Designing a minibinder against a germin-like protein

The target was a germin-like protein from a flowering plant (Mesangiospermae), and the sequence used may represent just one domain of it.

Target sequence: MEKGVPKYLVTVLLFVLTCSLASTSDPSPLQDFCVATKDSDEFVNEKFCNDPKRVTANDFFFSGLDKPRDTSNRQGSNVTVVNVKNLASLNTLGISVAHIDFAPHGLNPPPTHPCGTKVRVVLLDTLYIGFVTSNTNNCLFTKVLDKGDIFVFPIGLIHFEWNVGNTNALVFAALSN

Starting binder, 66 residues: MVKEIIKKIRQVLDDNPDLKEIVGDFFESLIKDLESLDDNESSYRLAKVYLELAEKFVEVYKKYNQ

Folding the sequences together gives this model.
């Protein structure tokens, strides 16, 4: 006379629950880092981890972003990207950084292939920055940023950055992959 | 409809020749994006946003370059 919940159904529910818990408890990588091996695998976007015995502090180090880049081009800007190709310790971390140099009135328009959420920190001078939403409203969000200000571009939106000052501007960028 | 907004974007820049010299290529690239789209309600809204952006560029330029 057990018409309510048959015991096999309870067993199935418990099994599904434990499988879900086991799936959510899968171990993260056992190592503190995964420094990319050299560019030997051109078929895989993610790189294999180098032997930890070969890893040194230099694998976590990049210098030279303080050096201005040439902005003598049509748009008056230059983007210097630091990613796993030139900082192997970024492998598997899902982030990249960039430094953007702007001549006076220089412009950084949207890239042809936008990706990831982007953060900008103004390091020098003044930036007019903004994006356009892709929803049915198509709203324009813009701001004038001074040194020390931060602005966020949501993923995949049309955006721009324009140096409205009369001196060089510098911007630090962080990107999620 | 989108073509009329494109004319307005160009007129805003033509009325501000110093700014046009600086950002004209940028706005022409935005216009090329609009011209690559089917002329529908979505592209018309985007065109109006680009017109608003051109007007804001004029406003900001005048503020910082008086």
């Amino acid at each position: 006379m057990e018409k309510g919940v048959p015991k096999y159904l309870v067993t199935v529910l418990l099994f599904v629950l434990t499988c879900s818990l086991a799936s959510t408890s899968d171990p993260s990588p056992l190592q503190d880092f995964c420094v990319a091996t050299k560019d030997s695998d051109e078929f895989v976007n993610e790189k294999f981890c180098n032997d930890p015995k070969r890893v040194t502090a230099n694998d976590f180090f990049f210098s030279g972003l303080d050096k201005p880049r040439d902005t003598s081009n049509r748009q008056g800007s230059n983007v210097t990207v630091v990613n796993v190709k030139n900082l192997a310790s970024l492998n598997t971390l899902g982030i990249s950084v960039a430094h953007i140099d702007f001549a006076p009135h220089g412009l950084n328009p949207p890239p042809t292939h936008p990706c990831g959420t982007k953060v900008r920190v103004v390091l020098l001078d003044t930036l007019y920055i903004g994006f356009v939403t892709s929803n049915t409203n198509n709203c324009l969000f813009t701001k004038v940023l001074d040194k020390g200000d931060i602005f966020v571009f949501p993923i995949g939106l049309i955006h721009f950055e324009w140096n409205v000052g009369n001196t060089n501007a510098l911007v630090f960028a962080a990107l999620s992959n | 409809m989108v073509k009329e907004i494109i004319k307005k974007i160009r007129q805003v820049l033509d009325d501000n020749p110093d700014l046009k010299e600086i950002v004209g290529d940028f706005f022409e690239s935005l216009i090329k994006d609009l011209e690559s789209l089917d002329d529908n309600e979505s592209s018309y809204r985007l065109a109006k946003v680009y017109l608003e952006l051109a007007e804001k560029f004029v406003e900001v330029y005048k503020k910082y370059n008086q």

The site lay mostly on the target's strands, where L107, Y128, V132, L140, F160 and W162 formed a hydrophobic surface. Around it were more polar residues, including H105 and the loop residues R74, T136 and N138. The binder met this surface with helix 2, helix 3 and the loop residue L19. Below, positions up to 66 always belong to the binder, and higher numbers to the target.

All structures and outcomes here were computed rather than measured, so every verdict on binding is a prediction from a modeled interface. A script chose the mutations and applied each set to the parent sequence, meaning the best design up to that point.

1. L46F enlarged a helix 3 leucine that only grazed the target's V132 and N138. Predicted binding was essentially unchanged, and the parent sequence was kept. The phenylalanine settled against both residues, while binder D25 lost its contact with target R74. Fuller packing at this edge of the site apparently added little, or was offset by that loss.

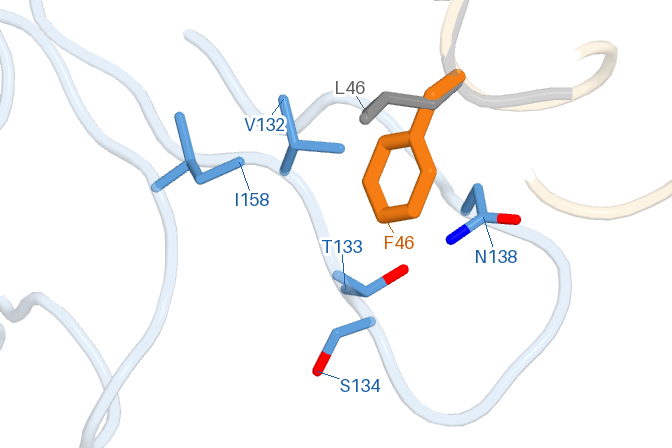
L46F, with the old side chain in gray, the new one in orange, and target residues including V132, N138 and I158 in blue. Each close-up shows one of several predicted models, with close polar atoms joined by dashes; the discussion ignores those that don't recur across predictions.

2. F26V, K56Y and F57D were made together. F26 had rested on the target's L107, P109 and F160, K56 on L140, and F57 on Y128, F160 and W162. The variant was a far poorer predicted binder and was discarded. It could not be placed reliably on the target, so its contacts are unknown. Removing two rings from the hydrophobic surface and putting a carboxylate in place of one is a plausible cause, although the trial did not separate the three mutations.

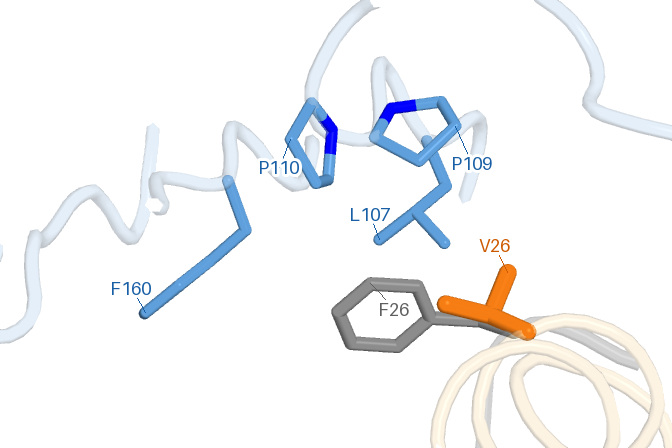
F26V near target L107, P109, P110 and F160, with the variant superimposed on the parent's pose.

3. L53Y replaced a helix 3 leucine that lay against the target's L140 and F160. A large predicted loss followed, and leucine stayed. The model found no dependable binding arrangement for the variant. Since this position sat in the middle of the interface, a longer, rigid side chain with a polar tip probably could not fit without pushing the helix away.

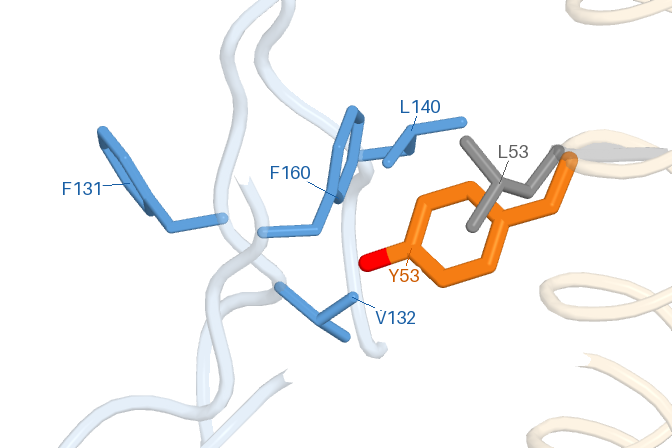
L53Y among target F131, V132, L140 and F160.

4. V23T put a hydroxyl in place of a methyl on a helix 2 valine that touched target W162. The prediction hardly moved, so the mutation was not adopted. Threonine left W162 and only brushed target L107, and the contact between binder D25 and target R74 disappeared. The valine's packing seems to have been a minor contribution.

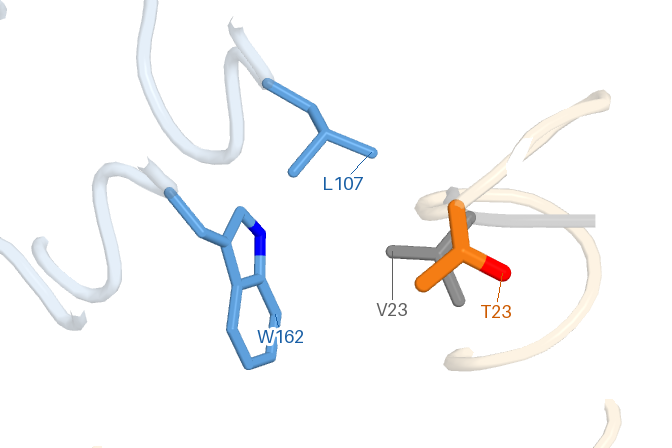
V23T beside target L107 and W162.

5. N65H changed an asparagine near the end of helix 3 that hydrogen-bonded to target H105. The result was a comparable predicted binder, and the parent sequence stood. Histidine kept the hydrogen bond and also packed against H105, while binder D25 again lost touch with target R74. Either polar side chain appeared able to do this job.

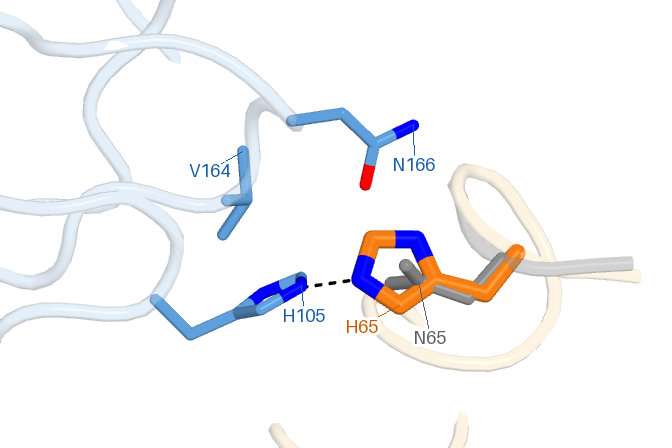
N65H with target H105, V164 and N166.

6. R45T, L53Y and Y64F spanned helix 3. R45 had leaned on target T136 and hydrogen-bonded to its backbone, L53 had contacted L140 and F160, and Y64 had covered V144 and V164. Together they brought a large predicted loss and were dropped. No trustworthy pose emerged. L53Y had done similar damage alone and could account for the whole result, which leaves the effects of R45T and Y64F unknown.

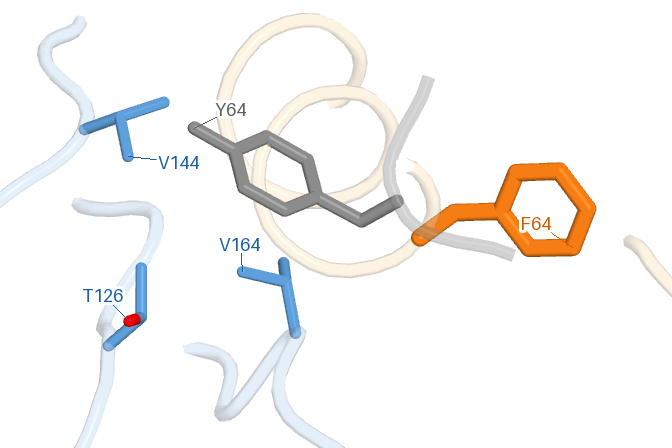
Y64F near target T126, V144 and V164, with the variant overlaid on the parent's pose.

7. Y61I exchanged a helix 3 tyrosine lying on target W162 for a branched aliphatic residue. This made a poorer predicted binder, and tyrosine was retained. Isoleucine still reached W162, so the contacts alone did not explain the loss. A flat ring may pack against tryptophan better, and a beta-branched residue may also be less comfortable at this point in the helix.

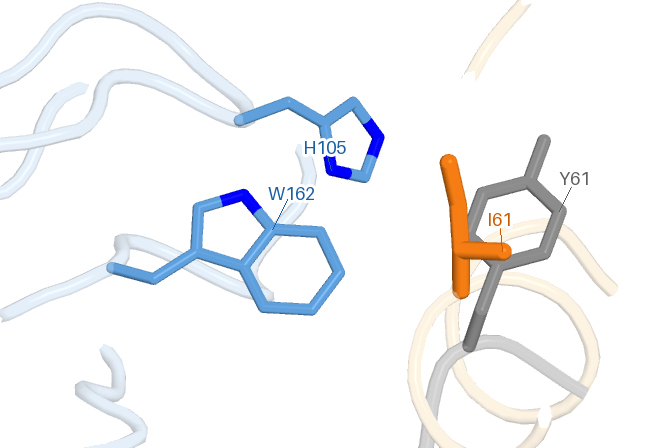
Y61I next to target H105 and W162.

8. L19I shifted the branch point of the loop leucine that touched target W162. There was no clear predicted gain or loss, and the parent sequence remained. Isoleucine made no consistent contact with the target, and binder D25 came away from target R74. This suggested that the interface depended little on position 19 reaching the tryptophan.

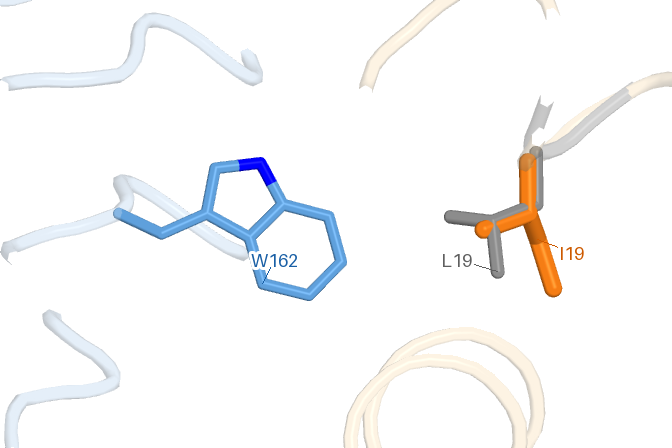
L19I and target W162.

9. V49T, K56R and Y61F were three conservative mutations in helix 3. V49 had sat against the target's V132, N138 and L140, K56 against L140, and Y61 against W162. The combination was a better predicted binder and became the parent sequence. T49 packed against V132 and N138 and added a hydrogen bond to the N138 backbone. R56 stayed on L140 while hydrogen-bonding to target T142, and F61 kept a ring on W162. The gain plausibly came from adding polar bonds while preserving most of the packing, but no single mutation can be credited.

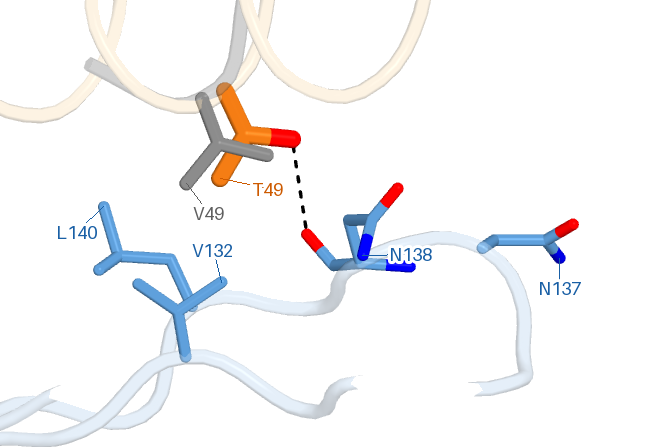
V49T among target V132, N137, N138 and L140.

10. I22P placed a proline early in helix 2, where isoleucine contacted the target's H105 and W162 in the new parent sequence. It produced a predicted gain and was carried forward. Proline lay against target Q75 instead. Binder E21 gained packing and a salt bridge with target R74, and F26 reached target P110, although V60 lost contact with W162. Proline is often tolerated in the first turn of a helix, where its missing amide hydrogen costs little. Here it may have set the start of helix 2 in a better position against the target loop.

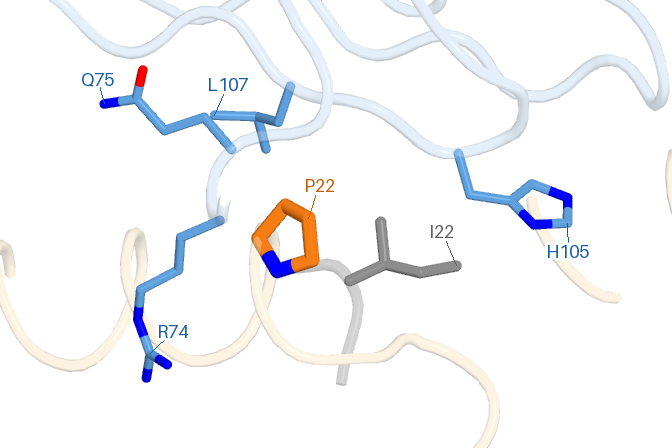
I22P with target R74, Q75, H105 and L107, the previous binder superimposed on the new pose.

11. R45E, F57L and F61M reversed a charge and removed two rings. R45 had bonded to the target's T136 backbone and touched T136 and N137. F57 had contacted L107, Y128, F160 and W162, and F61 had contacted H105 and W162. The predicted loss was large, and none was kept. E45 merely skimmed N138, L57 held only Y128 and W162, and M61 held only W162. Binder N65 also lost its hydrogen bonds to target H105 and the V164 backbone. Thinner coverage of the hydrophobic surface and the missing hydrogen bonds probably both mattered, in unknown proportions.

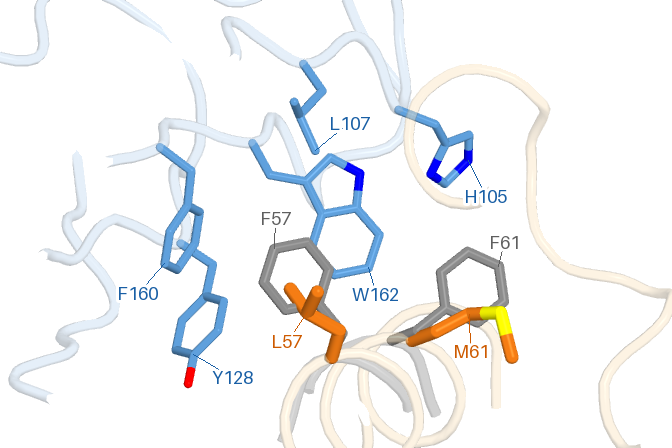
F57L and F61M against target H105, L107, Y128, F160 and W162.

12. E21D shortened the glutamate that formed a salt bridge with target R74. Predicted binding stayed level, leaving the parent sequence in place. Aspartate preserved both the packing and the salt bridge, and binder K20 picked up a contact with target H105. The flexible arginine could apparently accommodate an acid of either length.

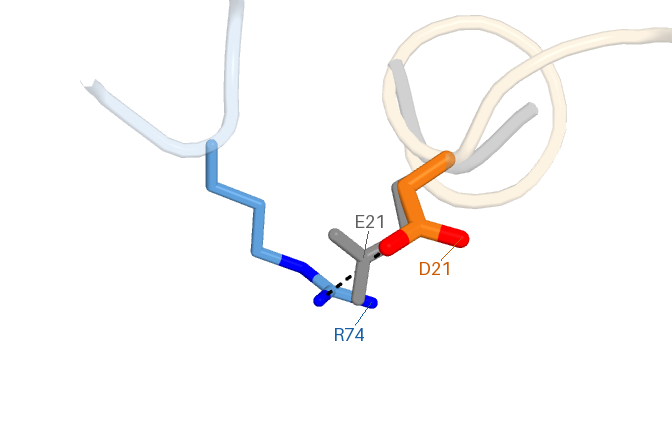
E21D beside target R74.

13. L53A cut back the leucine that contacted the target's L140 and F160. The variant was a poorer predicted binder and was set aside. Alanine still touched L140 but fell short of F160, probably leaving a gap that a new contact between binder K20 and target H105 did not offset. Taken with L53Y, this pointed to a space suited to a medium-sized hydrophobic side chain, with the undersized residue costing less than the oversized one.

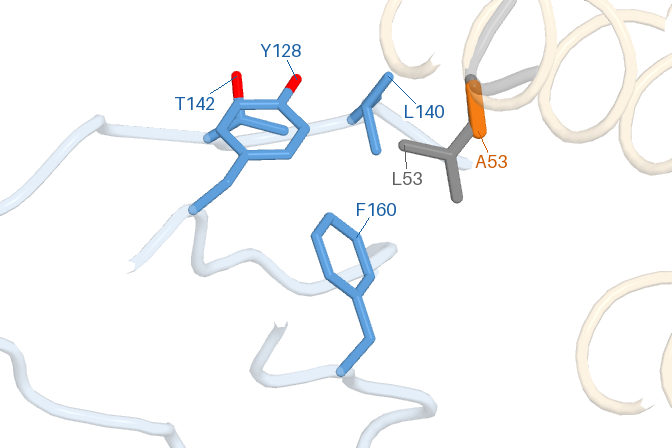
L53A with target Y128, L140, T142 and F160.

14. P22K swapped the proline resting on target Q75 for a flexible, positively charged residue. The outcome was a predicted loss, so proline stayed. Lysine turned to target H105, much as the original isoleucine had. Binder E21 lost its packing and salt bridge with R74, and N65 lost its bond to the target's V164 backbone. This supported the idea that proline helped by positioning its neighbors, though a positive charge near R74 may also have hurt.

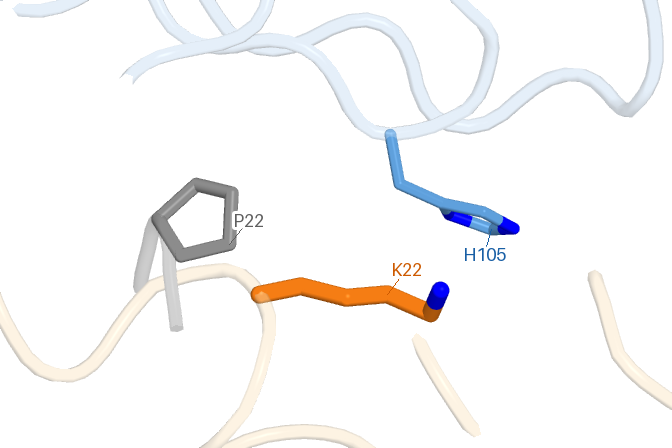
P22K near target H105, with the previous binder overlaid on the new pose.

15. L19I, L30Y and L53M were combined. L19 had touched target W162, L30 in helix 2 had only just reached I158, and L53 had lain on L140 and F160. This gave a poorer predicted binder, which was not retained. Y30 packed against I158 and M53 kept the leucine's partners, but I19 had little contact with W162. Binder D25 and T49 also lost their packing on target R74 and L140, respectively. L19I had been neutral in an earlier parent sequence, so the bulk of Y30 or the shape of M53 seems the likelier cause.

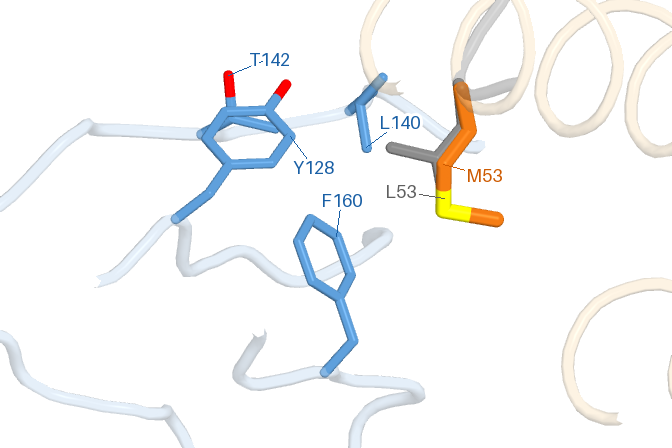
L53M among target Y128, L140, T142 and F160.

16. F57W enlarged the ring that contacted the target's L107, Y128, F160 and W162. The variant was about equal to the parent sequence as a predicted binder and did not replace it. Tryptophan kept the same partners. Elsewhere, binder K20 and P22 gained contacts with target H105 and L107, while D25, T49 and F61 each lost some packing. The position seemed to have room for a larger aromatic residue without rewarding it.

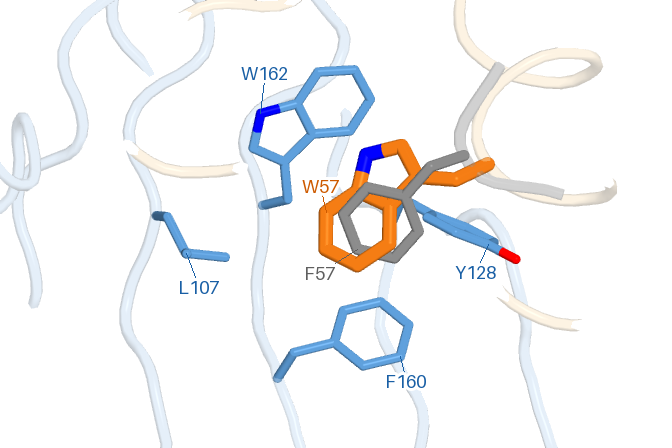
F57W against target L107, Y128, F160 and W162.

17. P22R, D25E and F26L all fell in helix 2. P22 had touched target Q75, D25 had formed a salt bridge with R74, and F26 had covered L107, P110 and F160. A far poorer predicted binder resulted, and the parent sequence was kept. R22 hydrogen-bonded to target H105 and E25 maintained the salt bridge, but L26 no longer reached F160. Binder E21 also lost R74, and F57 lost L107. Removing the proline had already been costly alone, and losing the ring at 26 may have compounded that.

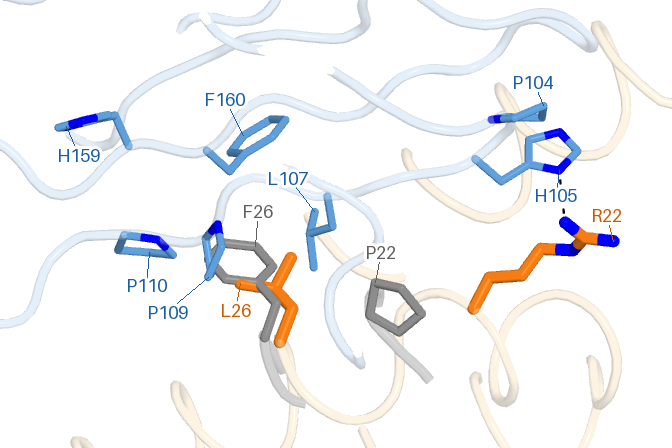
F26L and P22R with target residues including H105, L107, P110 and F160.

18. V60I added a carbon to a helix 3 valine that sat on the target's Y128 and V164. It made no appreciable difference to predicted binding, and valine was kept. Isoleucine held those contacts and extended to target V144 and W162. The contacts did not explain why this wider reach brought no gain.

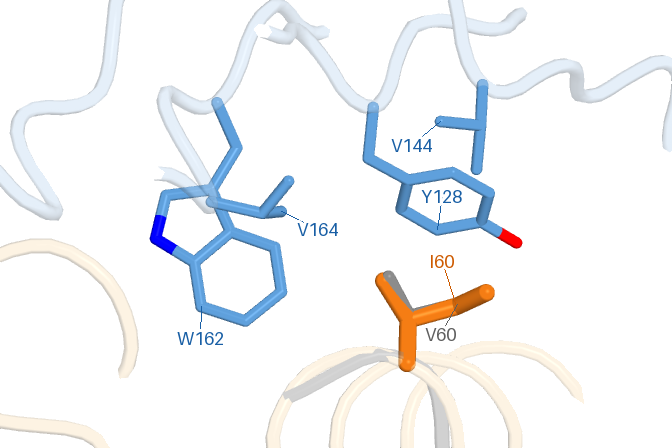
V60I with target Y128, V144, W162 and V164.

The best design was the one from trial 10, carrying I22P, V49T, K56R and Y61F. It was a far better predicted binder than the starting design, and its interface was modeled with confidence.

Final sequence: MVKEIIKKIRQVLDDNPDLKEPVGDFFESLIKDLESLDDNESSYRLAKTYLELAERFVEVFKKYNQ

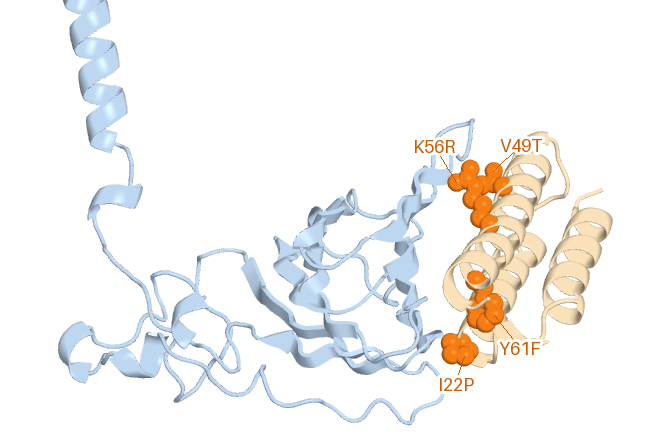
The final complex, with the target in pale blue, the binder in pale orange, and the side chains changed from the start as orange spheres.

For this target, the predictions favored a closely fitted hydrophobic center. That meant leucine at binder position 53 against target L140 and F160, with aromatic residues at 26, 57 and 61 covering L107, Y128, F160 and W162. Phenylalanine and tryptophan served about equally at 57. The case for rings at 26 and 57 is less direct, because they were removed only alongside other mutations.

Around that center, the predictions favored proline at 22, with an acid of either length at 21 to pair with target R74. Threonine at 49 and arginine at 56 supplied hydrogen bonds to the target's N138 backbone and T142, though they were tested only as a group with F61. The best design also kept R45 and N65 as hydrogen-bonding residues toward either end of helix 3. Positions 19, 23, 46, 60 and 65 accepted the substitutions tried, and extra contact there brought no predicted gain. The changes to avoid, by these predictions, were a much larger or smaller residue at 53, replacing the ring at 61 with isoleucine, trading the proline at 22 for a long basic residue, and stripping several aromatic side chains from the interface at once.